# Side-chain substitutions in a minibinder against a peptidase M15A domain protein

The target was the Peptidase M15A C-terminal domain-containing protein from Alphaproteobacteria.

Target sequence: MLRLFSAAALAASLAFAPATSSGLGVRTPLASAAAQPLATVAQPTRPALQAAAFDAQLGLDARADARISGLAEGQSPADFRQWLRGSAEARTELGRFHDYLAARNVNSVVPLWQLVRTSSSWRECGAQPFEAPPEDKWDHIVRTLEFVRDDIVPAVGEVEALSAYRNEALNRCSDGAPASAHRHFFALDLTPVNKAVERTAMIRSVCAAHARDGARYEAGLGFYTGRRFHVDSSGYRKWGPNGKGATSPCVSGQA

Starting binder sequence: NQEQVRQILESLLRQLQERLAALAKEHPPSSSAYRKRKKQILKELHKEYMRQGRAIGLSEFDGEGDSEDPLDEYYDGDSQVGAFDDQLDDLQ

Backbone model:
């Protein structure tokens, strides 16, 4: 238990999690006294270091707001912090979720706090903007995250996760497919963080990665309009905006 | 055709702005009624975007492909409208 947020976890930021290790905890607010050899008079307190380490594990560093598209209204970093403050149970469960993913080397593929975003229709559907998936579904996202880490990120750079787990009622209210992989936590909707990655280049690079390596991950791939796309690990397949394989930009856009 | 898509999106953005201005006269923008109606307006404009994209020959916009394969298995209306709203935001 103590190992969860030990110095080893912080040191892990040196090796595993560039995004979570972006110097979140220690360089803020503290730097005033000069007498100490460590260069700051005011070393952060132990509780402040523990809070910063937890934020880093969830991907809530100082750059979190700069790395979002703004597409997920009501699901910003500030909204997530508000949601999290409302539930000690969610806070404990997300710590366990982090450790589960870290043991499988997939905790830093996208900011973890984004993995609990539900849908853009959450408000009109009377749902929550975030939901921790049931623990028995955690292993479902692992292969999806491996595909994203190994193939998507090399193809388009860093990605934001816009939608992940949708419970059955929310999926139905959101006009999701009845058998949607989102219902079972196999799926993510993604967008490239770098706005210079335009739709045509995104499609070309992602389609190539999916054709080359997607079968290994049983990867499903669906494009929406704009720069948003779906990935899952529920079977090697692809489709276009109408849900059919023939209209996939990977098929219809190839000469 | 990239310029044609931009022109379509700019026209739809103007329509959105006009309809939201009219909506704000009926409901405060912070109200649930405003947000609910705005979502409906975005759904309507998204359908028009797909129609106009198809009309200029961009088959990837075809949300109404041939009639042989029913739409339902992988369709995700929430994500489609969300992606469209982002395209409009990028114009601003």

All structures and binding effects described here came from computation, and none was measured.

## Helix 3 and the loop before it

The first trial combined L71H in the binder's loop with S79Y in helix 3. The variant was predicted to be a far worse binder than the parent sequence, at this point the starting design. Binder Leu71 had only grazed the target, whereas Ser79 had hydrogen-bonded to target Arg166, Asp189 and Arg228. A tyrosine ring may have been too large for that polar site, but the variant could not be placed reliably, and neither substitution was tested alone.

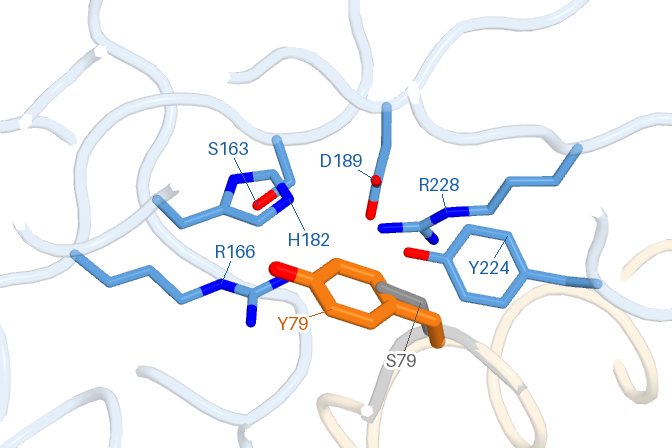
S79Y is overlaid on the parent's pose near target Arg166, Asp189 and Arg228, with the old side chain gray, the new one orange and target residues blue. Throughout, dashed lines are the polar contacts of just the one model drawn; some don't hold up in repeat predictions, and the text doesn't count them.

With E68D in the loop and D78P in helix 3, the predicted strength of binding shrank sharply. Binder Glu68 had made no lasting contact, but Asp78 had hydrogen-bonded to target Ser120, Ser121 and Ser174. Proline lacks both a carboxylate and a backbone NH, making it the likelier cause, although no dependable model of the complex emerged.

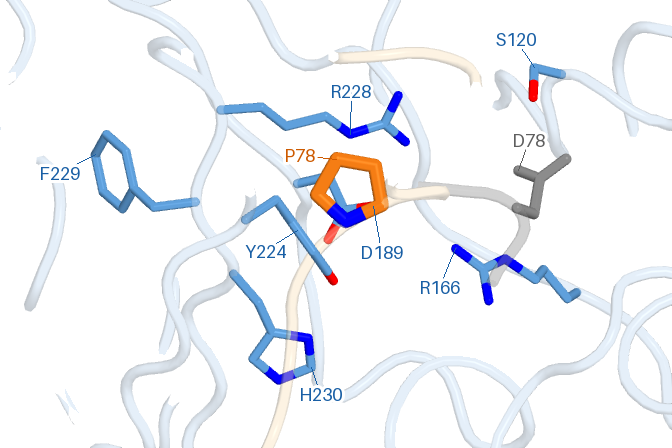
D78P is overlaid on the parent's pose near target Ser120, Arg166 and Arg228.

The affinity of the G82D variant was estimated to be far higher than that of the parent sequence. In helix 3, Gly82 had scarcely reached target Arg228. Aspartate formed a salt bridge with it and a hydrogen bond to target Ser120, and binder Asp86 also paired with that arginine. Satisfying the positive charge apparently outweighed the contacts that binder Asp78 lost at target Ser120 and Ser121. This variant became the parent sequence.

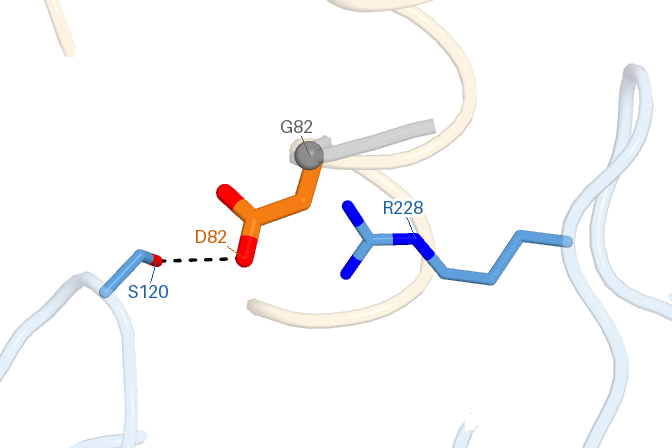
G82D is shown with target Ser120 and Arg228.

## Helices 2 and 3 along the target's loops

With K39R installed in helix 2, the design was predicted to be a roughly equivalent binder. Lys39 had hydrogen-bonded to target Ser120 and Ser121, while arginine kept the charge and only the first of these bonds. Contacts elsewhere were both gained and lost, and the substitution was not carried forward.

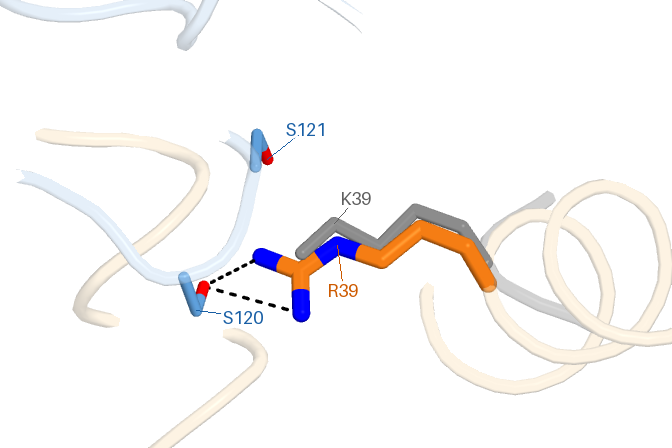
K39R is shown with target Ser120 and Ser121.

The complex bearing R35Y and Q87G was modelled as much looser than with the parent sequence. In helix 2, Arg35 had sat near the like charge of target Arg123. In helix 3, Gln87 had hydrogen-bonded to target Thr225 and rested against target Gly226. Glycine would remove those side-chain contacts and could destabilize the helix, but with the binding geometry uncertain, neither substitution could be singled out.

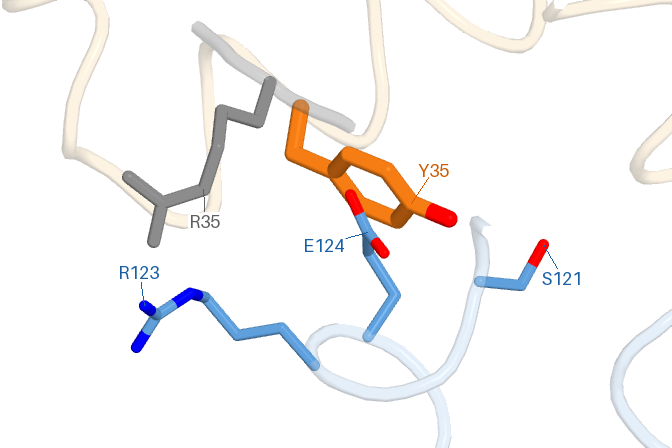
R35Y is overlaid on the parent's pose near target Ser121, Arg123 and Glu124.

For predicted binding, the helix 3 pair A83T and F84S was very harmful. Binder Ala83 had nestled against target Tyr224 and Arg228, while Phe84 had only brushed target Thr225. Branched threonine might have crowded the interface, or losing the ring might have weakened the binder's fold. No trustworthy structure was available to decide.

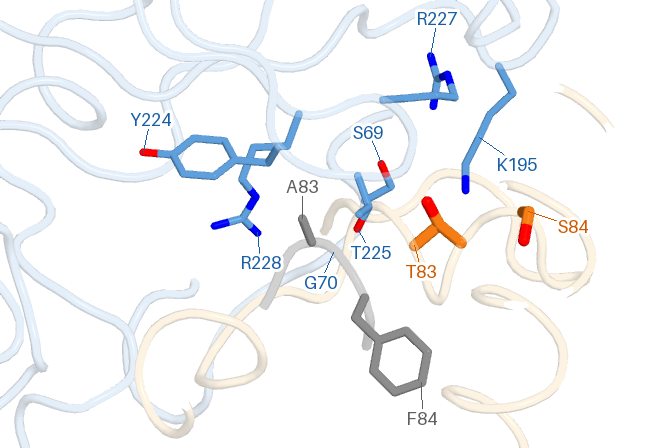
A83T and F84S are overlaid on the parent's pose near target Tyr224, Thr225 and Arg228.

The variant with D72L and D78L was predicted to be a much poorer binder than the parent sequence. In the binder's loop, Asp72 had formed a salt bridge with target Lys244, and in helix 3, Asp78 had hydrogen-bonded to target Ser121. Leucine side chains can do neither, though where they settled remained unclear.

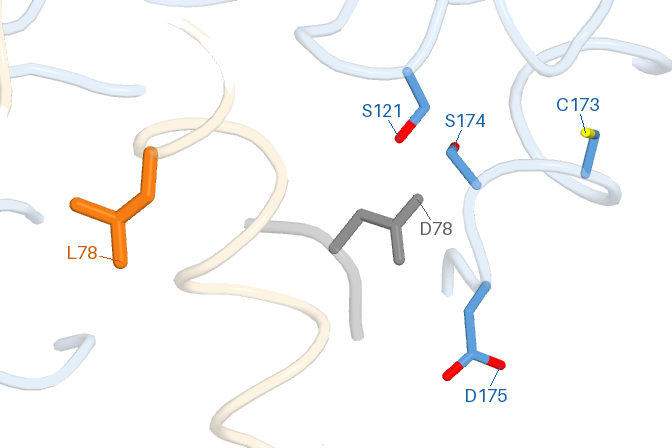
D78L is overlaid on the parent's pose near target Ser121 and Ser174.

For the variant with S79F and Q80F, the computed strength of binding fell steeply. Both rings still lay against target Tyr224, but the hydrogen bonds from binder Ser79 to target Asp189 and from binder Gln80 to the backbone of target Pro241 were gone. Together with the first trial, this suggested that aromatic bulk could not replace polar contacts early in helix 3.

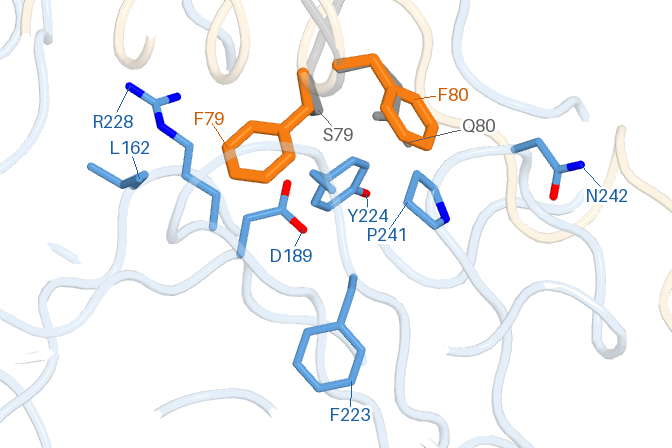
S79F and Q80F are shown with target Asp189, Tyr224 and Pro241.

The K39E variant's affinity was estimated to be far lower than that of the parent sequence. Lysine had donated hydrogen bonds to target Ser120 and Ser121, whereas the glutamate variant found no convincing placement. Since arginine had been tolerated, the position seemed to need a positive hydrogen-bond donor, and nearby target Glu124 may have repelled an acid.

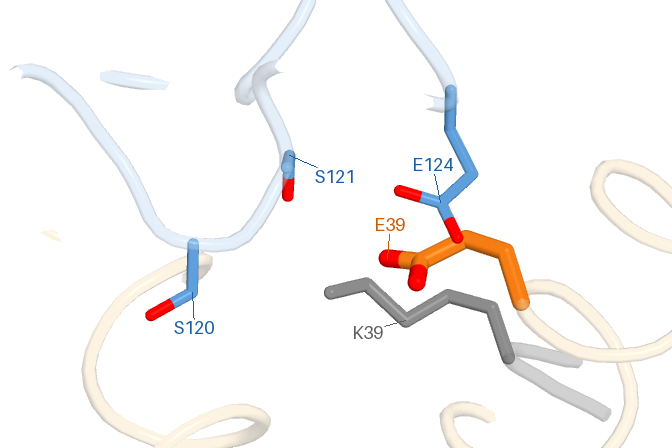
K39E is shown with target Ser120, Ser121 and Glu124.

With A83Q installed, the design was expected to be a greatly inferior binder. Glutamine kept alanine's packing partners, reached target Thr225 and Gly226, and hydrogen-bonded to the backbone of target Arg227 and Arg228. Although binder Asp76 lost a hydrogen bond to target Tyr224, the contacts did not explain so large a drop. A preference for a small residue would fit both this trial and the one containing A83T.

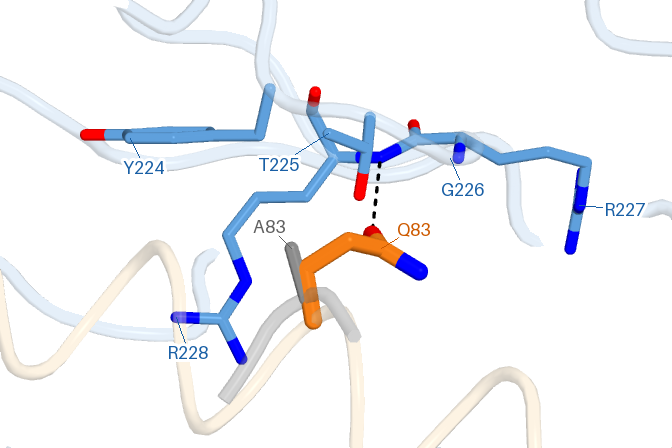
A83Q is shown with target Tyr224 through Arg228.

## The binder's long loop and its flanking helices

The complex bearing D62A and D78E was predicted to be about as tight as with the parent sequence, which was retained. Binder position 62 held target Asn242 through its backbone, a bond that alanine preserved. Glu78 kept the carboxylate and hydrogen-bonded to target Ser119, Ser120 and Ser121, suggesting that these serines could accommodate either acid.

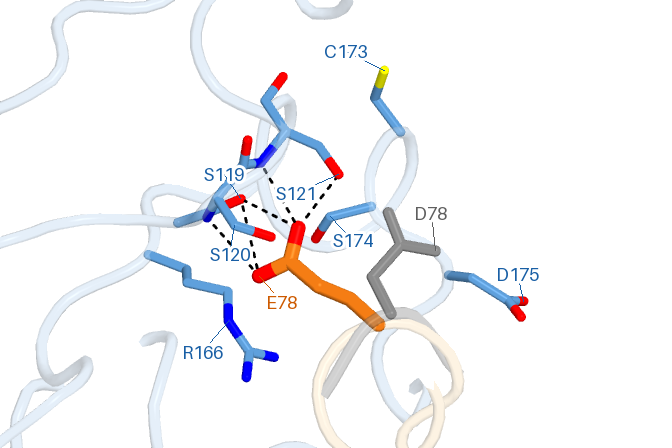
D78E is shown with target Ser119, Ser120, Ser121 and Ser174.

For computed binding, E60T together with Q80F was highly damaging. In the loop, Glu60 had formed a salt bridge with target Arg199, which the short, neutral threonine hardly reached. Binder Phe80 again lacked the hydrogen bond to target Pro241. Either loss could have mattered.

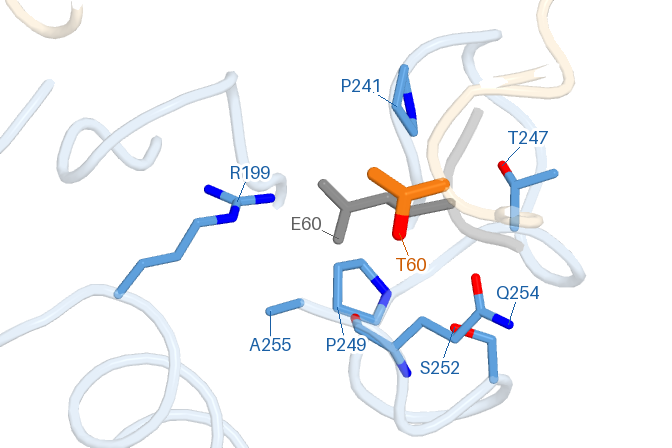
E60T is shown with target Arg199, Pro241 and Pro249.

The Y74E variant was predicted to be a worse binder than the parent sequence. Tyr74, in the loop, had hydrogen-bonded to target Arg237 and lain against target Trp239 and Gly243. Glutamate gained a salt bridge with the arginine, but lost the glycine contact and approached the like charge of target Asp232. A broad, neutral ring probably suited this surface better.

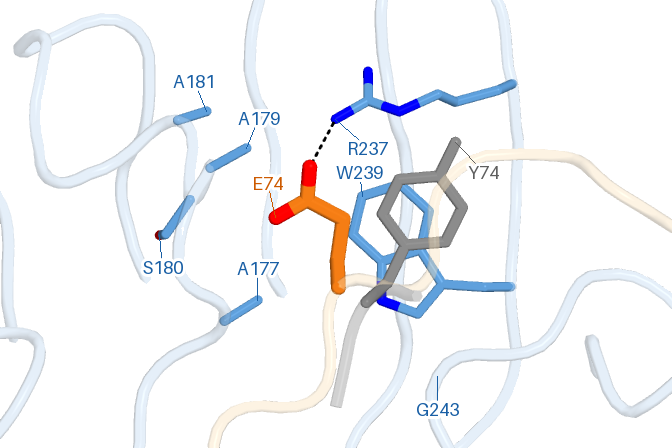
Y74E is shown with target Arg237, Trp239 and Gly243.

With S32L and D72G, the predicted strength of binding grew. In helix 2, Ser32 had lacked a stable partner, whereas leucine leaned on target Arg123, and binder Arg35 gained a salt bridge with target Glu124. In the loop, Gly72 exchanged the salt bridge to target Lys244 for a backbone hydrogen bond with target Asn242, perhaps helped by glycine's flexibility. Neither substitution could be credited alone, and both entered the parent sequence.

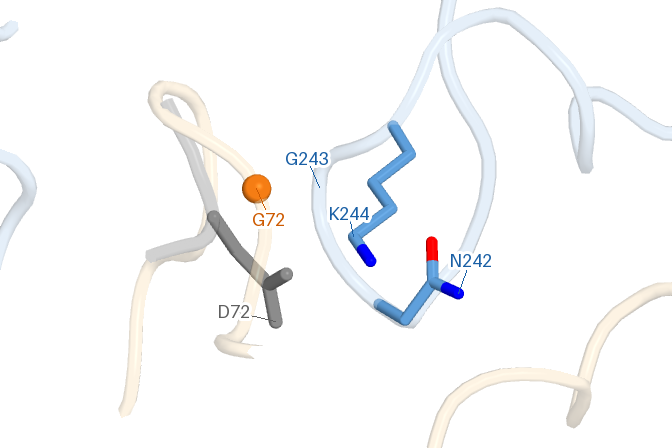
D72G is shown with target Asn242, Gly243 and Lys244.

The affinity of the variant with Y49H and D78I was estimated to be far below that of the new parent sequence. His49 in helix 2 still touched target Thr225, as tyrosine had. Binder Ile78 kept the backbone bond to target Ser174 but lost the hydrogen bond to target Ser121. Every nonpolar replacement of Asp78 had thus accompanied a large predicted loss, though always beside another substitution.

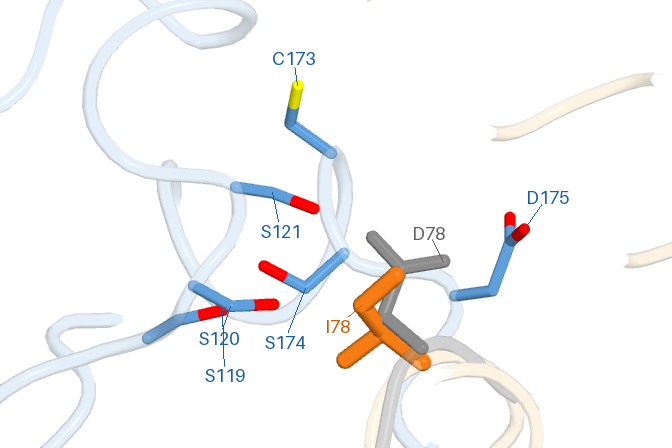
D78I is shown with target Ser120, Ser121 and Ser174.

## The interface as a whole

The best design carried S32L, D72G and G82D, and was predicted to bind far better than the starting design.

Final binder sequence: NQEQVRQILESLLRQLQERLAALAKEHPPSSLAYRKRKKQILKELHKEYMRQGRAIGLSEFDGEGDSEDPLGEYYDGDSQVDAFDDQLDDLQ

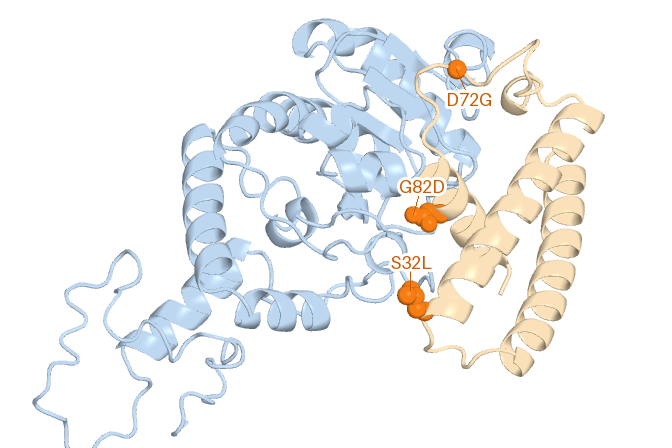
The final complex is shown with the target pale blue, the binder pale orange and the side chains that differ from the start as orange spheres.

The predictions favored a largely polar start to helix 3. The clearest gain came from aspartate at binder position 82, facing target Arg228. Paired substitutions also pointed to an acid at binder position 78, a small hydroxyl side chain at 79 and a hydrogen-bonding amide at 80, while position 83 did best as alanine.

Elsewhere on the binder, they favored a positive residue at 39, tyrosine at 74, leucine at 32 together with glycine at 72, and possibly glutamate at 60. They disfavored acids at 39 and 74, larger residues at 83, and nonpolar or aromatic side chains in place of the hydrogen-bonding groups at 78 to 80.